# Editing a minibinder against a DUF2170 domain-containing protein

The site on this DUF2170 domain-containing protein from Vibrionaceae posed a problem of mixed chemistry. It was made mostly of β-strands, with nonpolar side chains interspersed among polar ones and several acids. A binder had to cover the oily surface while leaving the charged groups access to water or a suitable partner.

Target sequence: MWNAKELAQSLNSEKFQAEAITESSLSVVVKQHAELPIAMVIQDQFMFAEAILSPVADVHNSDLLNRKLLSVTKYLSLSSFAIEKIDDQLCYVILGESSSSSTLENVELELETLARNALEVAELIEDHNQENEGK

Starting binder, 91 residues: RRRARLDARRLREIAADAFVDADGDPIARILSVDDDDDDDDDEVTVTYAVRDRGGEFRPHTVRFPRSLSAARVLAFLRLLVRAEKRRQRLQ

In silico complex, binder last:
Amino acid sequence: MWNAKELAQSLNSEKFQAEAITESSLSVVVKQHAELPIAMVIQDQFMFAEAILSPVADVHNSDLLNRKLLSVTKYLSLSSFAIEKIDDQLCYVILGESSSSSTLENVELELETLARNALEVAELIEDHNQENEGK
Amino acid sequence: RRRARLDARRLREIAADAFVDADGDPIARILSVDDDDDDDDDEVTVTYAVRDRGGEFRPHTVRFPRSLSAARVLAFLRLLVRAEKRRQRLQ
Repeated sequence: MWNAKELAQSLNSEKFQAEAITESSLSVVVKQHAELPIAMVIQDQFMFAEAILSPVADVHNSDLLNRKLLSVTKYLSLSSFAIEKIDDQLCYVILGESSSSSTLENVELELETLARNALEVAELIEDHNQENEGK
Repeated sequence: RRRARLDARRLREIAADAFVDADGDPIARILSVDDDDDDDDDEVTVTYAVRDRGGEFRPHTVRFPRSLSAARVLAFLRLLVRAEKRRQRLQ
């Protein structure tokens, strides 16, 4: 079972930059997608990851976008979506999770996949906004 | 010299709406932030409570570096609350 320091030290430094924050918390950046910080917590049998996408208020016709996200989540491996309230503002987030006993290879796959999916969803949101501008 | 520090009031204000279920009912709350200058390791102890399946708020503690911003603390607290909710579902 991982702790935050052990995981941060084990991640491949060519691909990841990681910092342990507490015994159970760390920050991770996938270097190919350095603009997207990932927060991680390892607790009990689980590890969770979160990255913030954009405020809901910046999205035209967010109800329609929400339907689109629910329609595509089944094609986005290892990731899911949520709306979280952050600083008095609703934000879209992308979430990852796995076992706290996952192999290093599987944890690295989870993180790389989360970052790639976040990029694809950011593009989907931008395209949606352009299609719905003025509506 | 004044130190930039985590403020329990600020955390409670920010967190009040961040830890609710779909009906707006609280699922967690921050109970205290111990900013004891006598600590040896420059950390802040945050005590938070997570509502269990019976409706009772159960306390937990975590220690963060004093230098961490409130926003970063809240990000990790959101994940810690999620972890506790998942642990509860296994019970």

Every structure and effect reported here was computed rather than measured. The starting binder met the target mainly through its second helix, with further contacts from its third strand and a loop. In each round, a script applied one or two edits to the baseline, meaning the best design so far.

Round 1. R63P with P65N weakened predicted binding. In the binder's third strand, Arg63 had only grazed target Thr22, while Pro65 had rested against target Ile21. The variant could not be placed with confidence. Proline lacks the backbone NH used in strand pairing, and asparagine is a polar neighbor for isoleucine, so either edit could have been responsible. Neither was kept.

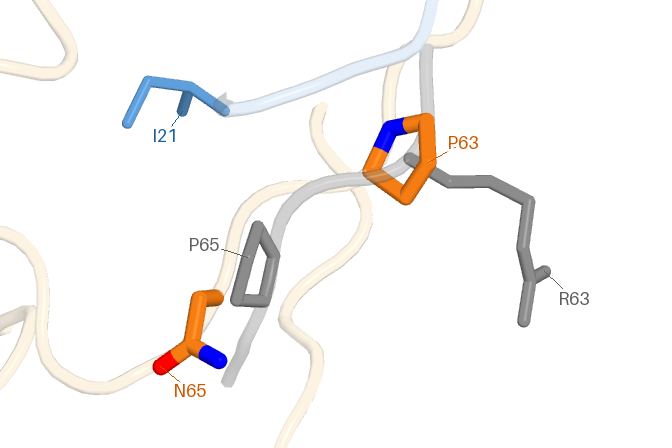
R63P and P65N near target Ile21, with old side chains gray, new ones orange and target residues blue. Here and below, any dashes link polar atoms that lie close in one sampled model; the text counts only contacts that most of the models share.

Round 2. Following F76K and R78Y, the binder was predicted to bind far less tightly. On the second helix, Phe76 had covered target Ile21, Ser25, Leu26 and Ala39. Arg78 had formed a salt bridge with target Glu50 and lain against target Glu84 and Ile86. No reliable complex emerged, plausibly because the pair put a charge on a largely nonpolar patch and removed one from an acidic patch. Both edits were dropped.

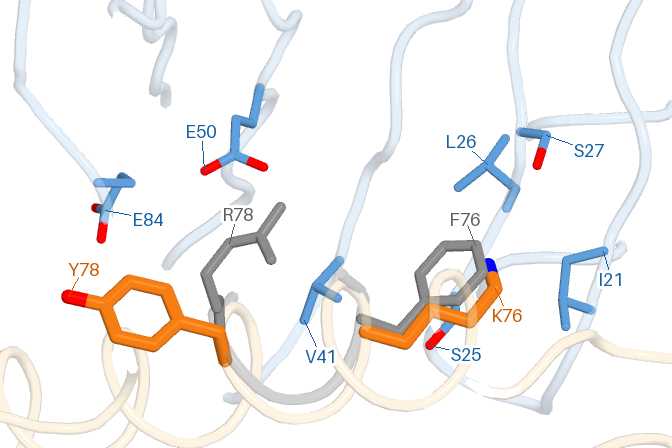
F76K and R78Y laid onto the baseline's pose, near target Ile21, Ser25, Leu26, Glu50 and Glu84.

Round 3. With L79N and R82Y, the binder was expected to bind much less tightly. Leu79, midway along the second helix, had sat on target Ala39, Met40, Val41 and Glu50, and binder Arg82 had leaned on target Phe48 and Leu95. The variant's position was uncertain. Burying a polar amide in place of leucine may have been costly, though the tyrosine's share could not be separated. The baseline stayed.

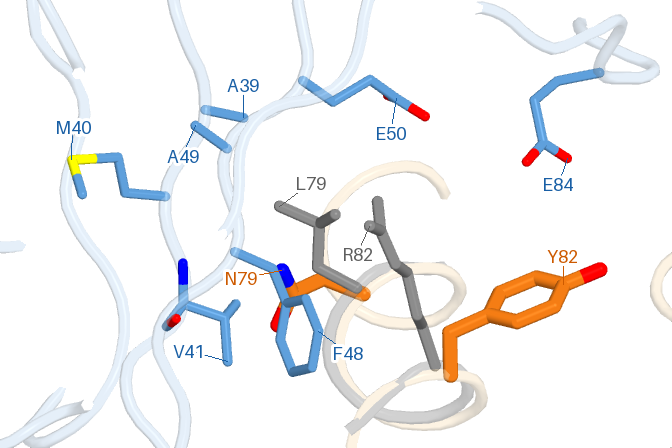
L79N and R82Y laid onto the baseline's pose, near target Ala39, Val41, Phe48 and Glu50.

Round 4. The R72L and L90R form of the binder gripped the target far less tightly in the prediction. Toward opposite ends of the second helix, Arg72 had hydrogen-bonded to target Ser27 and Leu90 had packed against target Phe46. Leucine's side chain cannot form that bond, and arginine brought a charge to a nonpolar contact. With no dependable pose, these explanations remained inferences, and the pair was discarded.

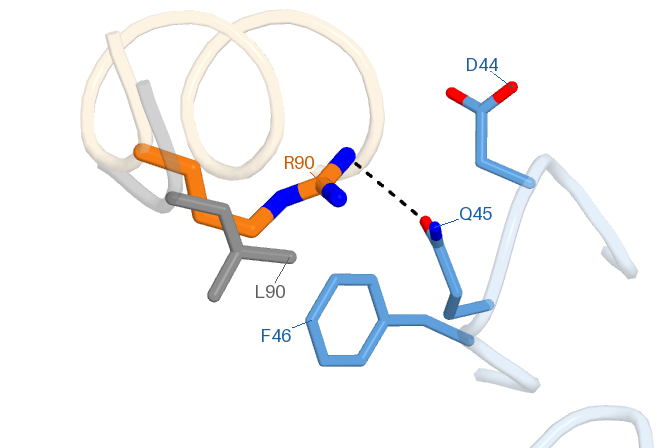
L90R near target Asp44, Gln45 and Phe46.

Round 5. Against the baseline, the R72Y and L79W variant lost heavily on predicted affinity. It replaced both the binder's hydrogen-bond donor to target Ser27 and the leucine over target Ala39 and Val41, and no convincing complex resulted. Tryptophan may have been too bulky to fit between helix and strands, although the loss of Arg72 could also have mattered. Neither edit was retained.

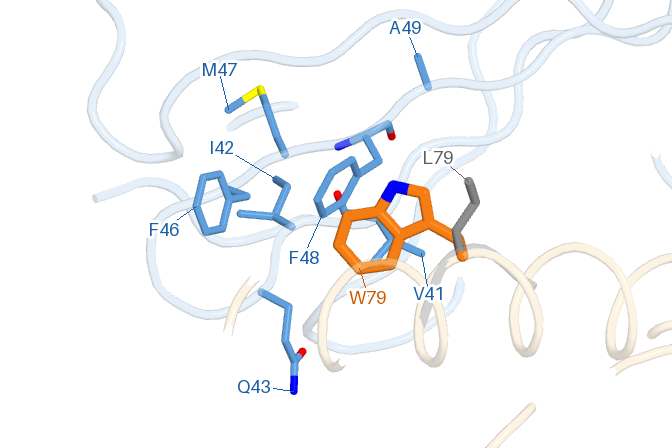
L79W laid onto the baseline's pose, near target Val41, Gln43, Phe46 and Phe48.

Round 6. The F76L variant showed reduced binding in the prediction. Leucine still reached target Ile21 and Ser25 but missed Leu26 and Ala39, and binder Arg72 lost its hydrogen bond to target Ser27. This single edit suggested that nonpolar character alone was insufficient and that the patch needed the breadth of the ring. Phe76 stayed.

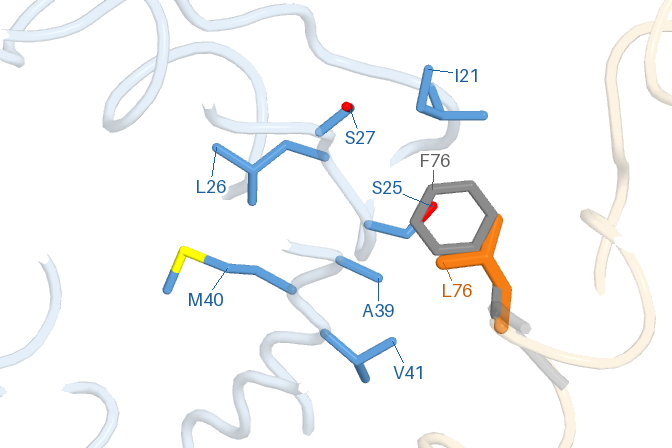
F76L near target Ile21, Ser25, Leu26 and Ala39.

Round 7. A75V with R82K strengthened predicted binding. Ala75, in the second helix, had made no lasting contact, whereas valine reached target Glu50 and Ile86. Lys82 kept arginine's contact with target Phe48 but not with Leu95, and binder Arg78 left target Ile86. On the first helix, Arg10 gained salt bridges to target Asp87 and Asp88, and Ile14 met that same Asp87. Valine may have filled a gap, but neither edit was tested alone. The variant became the baseline.

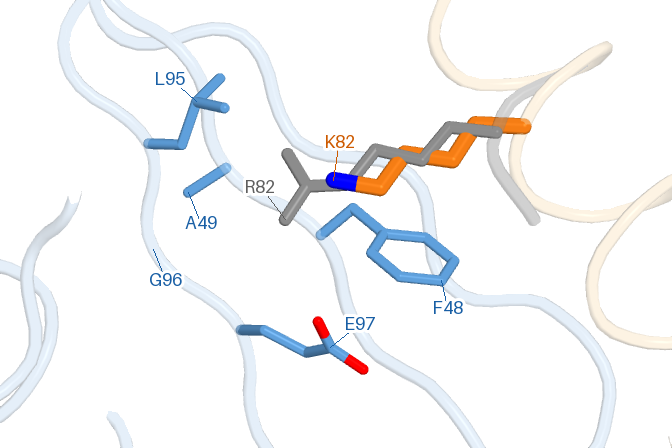
R82K near target Phe48, Leu95 and Glu97.

Round 8. Following L80F, the binder was predicted to bind less tightly. Leu80, in the second helix, had packed against target Val41. Phenylalanine kept that contact and extended to target Ser24 and Ser25, so touching more residues did not help. A rigid ring may have fitted poorly beside these small polar side chains. The edit was set aside.

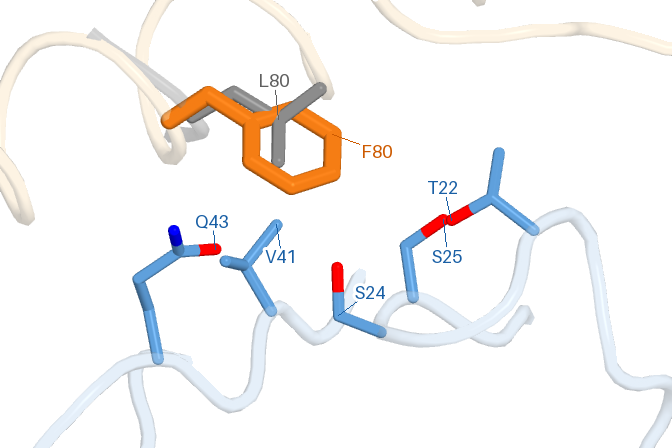
L80F near target Ser24, Ser25 and Val41.

Round 9. With L74M, the binder was expected to bind less tightly. Leu74, in the second helix, had only brushed target Lys85, Ile86 and Asp87. Methionine made no persistent contact, while binder Arg78 regained target Ile86. These small shifts did not clearly explain the outcome, and the baseline kept Leu74.

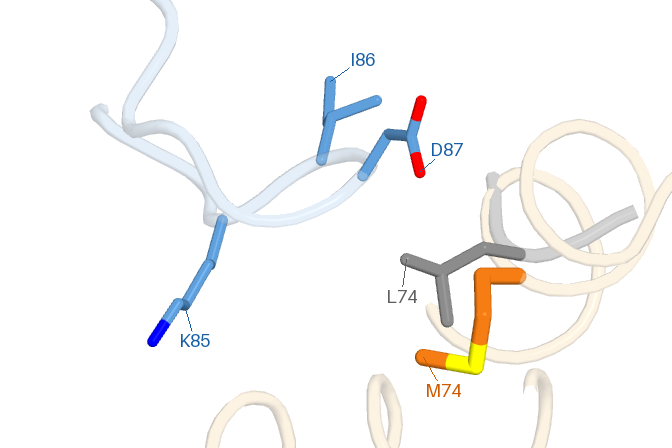
L74M near target Lys85, Ile86 and Asp87.

Round 10. The R10E and F64Y form of the binder gripped the target less tightly in the prediction. Glu10 lost both of arginine's salt bridges to target Asp87 and Asp88, while Tyr64, in the third strand, met target Thr22 as phenylalanine had. Binder Ile14 and Leu79 lost target Asp87 and Met40, respectively, and binder Leu80 gained target Gln43. Charge reversal beside an acidic loop seemed the likelier cause, though it was not isolated. Both edits were dropped.

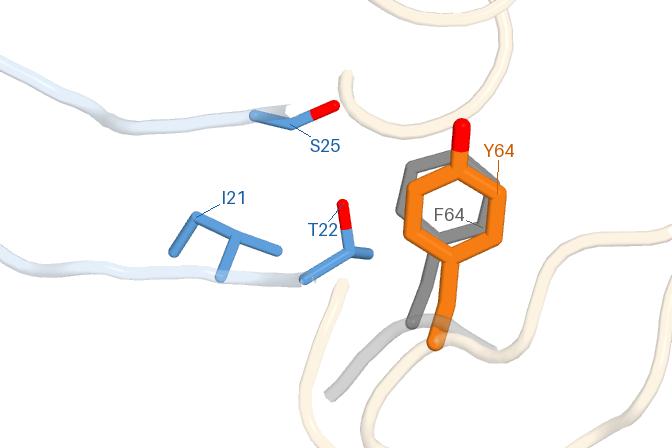
F64Y near target Ile21, Thr22 and Ser25.

Round 11. Against the baseline, the L80M and E84D variant won on predicted affinity. Met80 kept leucine's contact with target Val41. One helical turn away, binder Glu84 had had no regular partner, and the shorter Asp84 just skimmed target Gln43. Binder Arg87 gained a salt bridge to target Asp44 and binder Arg72 reached target Ala39, although binder Leu79 lost target Met40. Flexible methionine and a shorter acid may together have let the helix settle better. Both were carried forward.

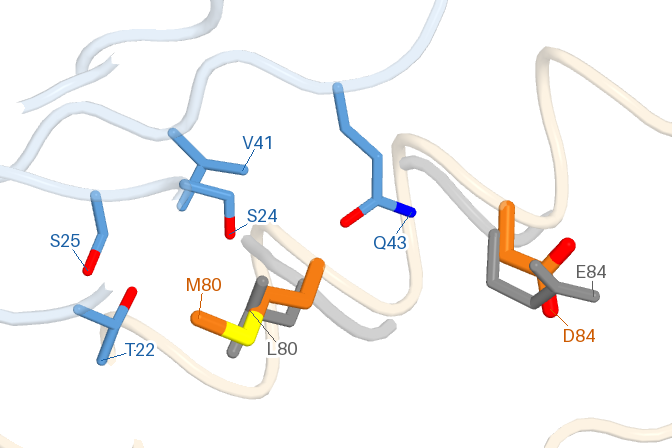
L80M and E84D near target Ser24, Ser25, Val41 and Gln43.

Round 12. The L79Y variant showed greatly reduced binding in the prediction. Tyrosine kept target Val41 and Glu50, added a hydrogen bond to the latter and reached target Phe48, but lost Ala39. Binder Phe76 gained target Val41 and binder Met80 gained target Gln43. However, binder Val75 came away from target Glu50 and Ile86, and binder Arg72 from target Ala39. The larger ring probably displaced the helix, at a cost the new hydrogen bond could not repay. Leu79 remained.

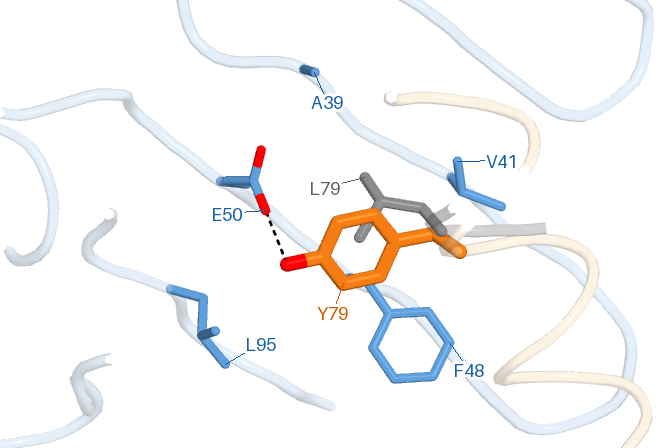
L79Y near target Ala39, Val41, Phe48 and Glu50.

Round 13. L79E with D84E sharply weakened predicted binding and left no trustworthy pose. The first edit put an acid where leucine had covered target Ala39 and Val41, next to the like-charged target Glu50. The second restored the glutamate that earlier, well-placed designs had carried. That pointed toward L79E as the main problem without proving it. The baseline was unchanged.

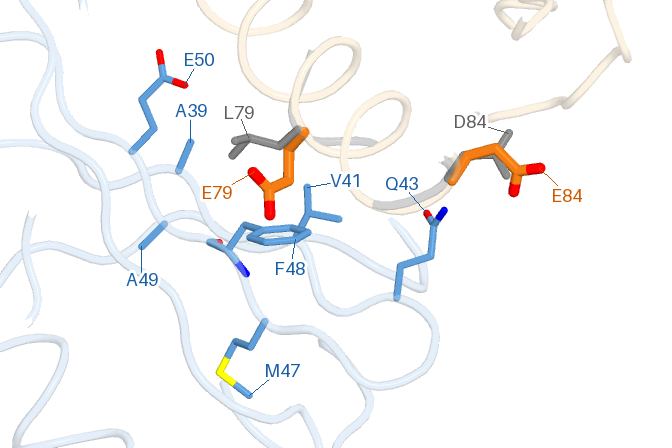
L79E and D84E laid onto the baseline's pose, near target Ala39, Val41, Gln43 and Glu50.

Round 14. Following D17S, the binder was predicted to bind about as tightly as the baseline. This loop position traded a salt bridge with target Lys85 for a hydrogen bond to the same residue. Binder Leu79 gained target Phe48, while binder Arg72 and Val75 lost target Ala39 and Glu50, respectively. A neutral polar partner apparently served about as well as an acid here. Asp17 was retained.

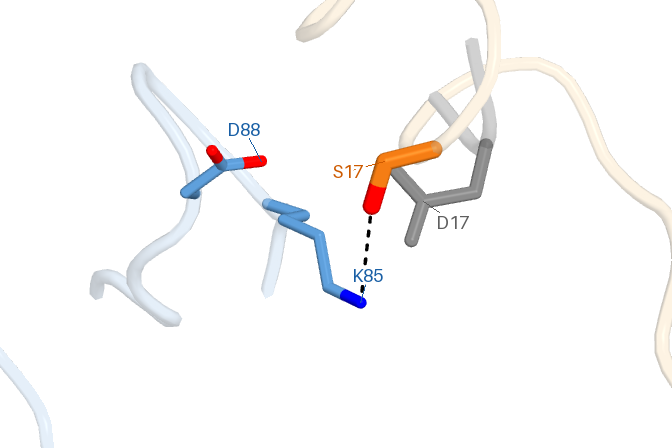
D17S near target Lys85 and Asp88.

Round 15. With R78K, the binder was expected to bind more tightly. In the baseline, Arg78 had lain against target Glu84 and formed a salt bridge with it. Lysine lost the bridge but kept the packing, added target Ile86 and hydrogen-bonded to the backbone of target Lys85. Binder Leu79 recovered target Met40, though binder Asp17 sat near the like-charged target Asp88. The slimmer cation probably fitted this strand better, and the variant became the baseline.

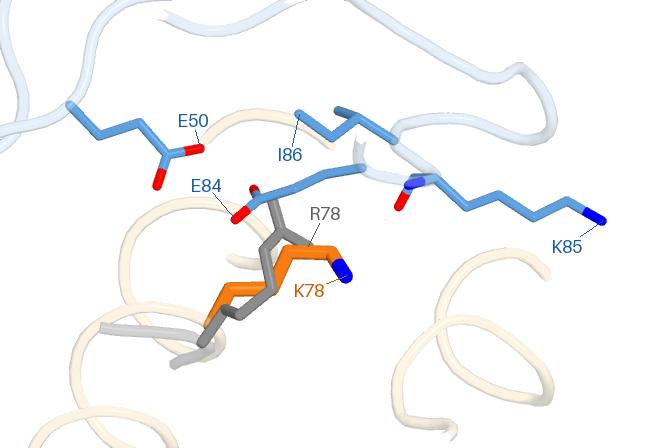
R78K near target Glu50, Glu84, Lys85 and Ile86.

Round 16. The R87T form of the binder gripped the target about as tightly in the prediction. Near the end of the second helix, threonine still packed against target Asp44 and replaced arginine's salt bridge with a hydrogen bond. The charge therefore seemed dispensable, perhaps because water screened it at this loop. The baseline kept Arg87.

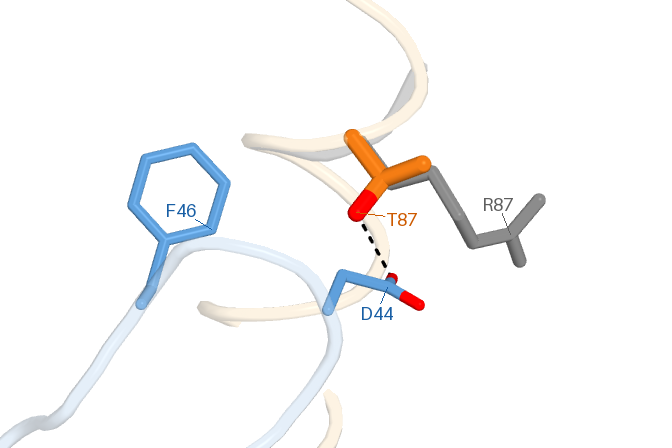
R87T near target Asp44 and Phe46.

Round 17. Against the baseline, the R10N and R86F variant lost on predicted affinity. Asn10 no longer engaged target Asp87 and Asp88. Phe86, in the second helix, still packed on target Phe46 and Phe48 but could not form arginine's salt bridge to target Glu97, which paired with binder Lys82 instead. Binder Leu90 also lost target Gln45. Removing cations from an acidic surface was a plausible cause, though the two effects could not be separated. Neither edit was kept.

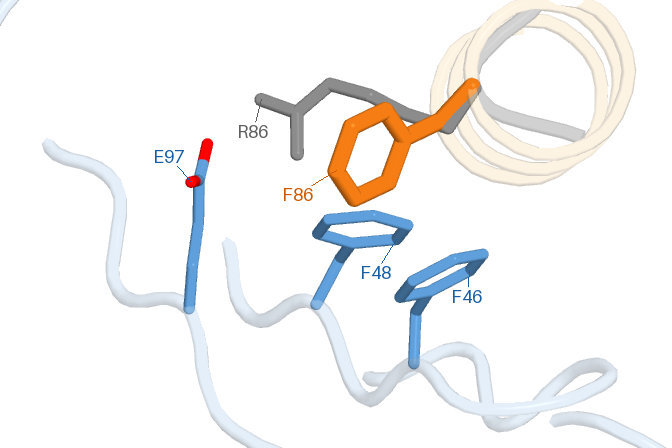
R86F near target Phe46, Phe48 and Glu97.

The best design was the baseline from round 15, carrying A75V, R78K, L80M, R82K and E84D. It had a confidently modelled interface and was predicted to bind far better than the starting binder.

Final sequence: RRRARLDARRLREIAADAFVDADGDPIARILSVDDDDDDDDDEVTVTYAVRDRGGEFRPHTVRFPRSLSAARVLVFLKLMVKADKRRQRLQ

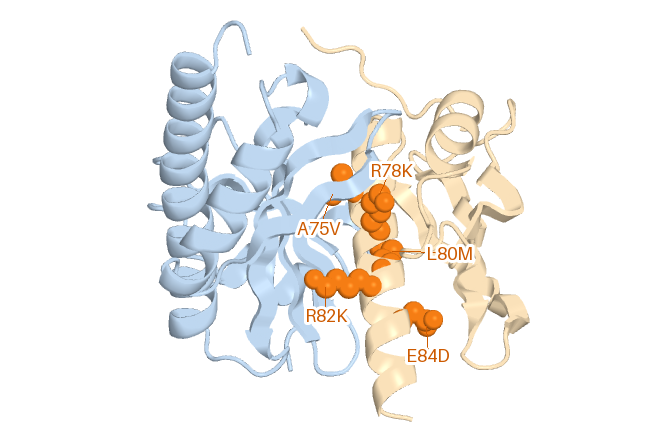
The final complex, with the target pale blue, the binder pale orange and side chains that differed from the start as orange spheres.

The predictions favored a helix with a closely fitted nonpolar center. Binder position 76 was best served by phenylalanine, spanning target Ile21, Leu26 and Ala39, and position 79 by leucine, over target Ala39 and Val41. Every variant with an aromatic, polar or acidic residue at 79 fared far worse, although only tyrosine was tested alone. Binder Val75 against target Ile86 and Met80 against target Val41 each arrived in a favorable pair of edits.

Around that center, the predictions favored cations with suitable partners. Binder Lys78 along target Glu84 to Ile86 had the most direct support. Paired edits also argued for keeping binder Arg10 by target Asp87 and Asp88, Arg72 by target Ser27, and Arg86 by target Phe46, Phe48 and Glu97. Binder positions 17 and 87 tolerated small hydrogen-bonding residues. The changes to avoid were shrinking Phe76, replacing Leu74 with methionine, putting rings at 79 or 80, and bringing charge into the nonpolar center.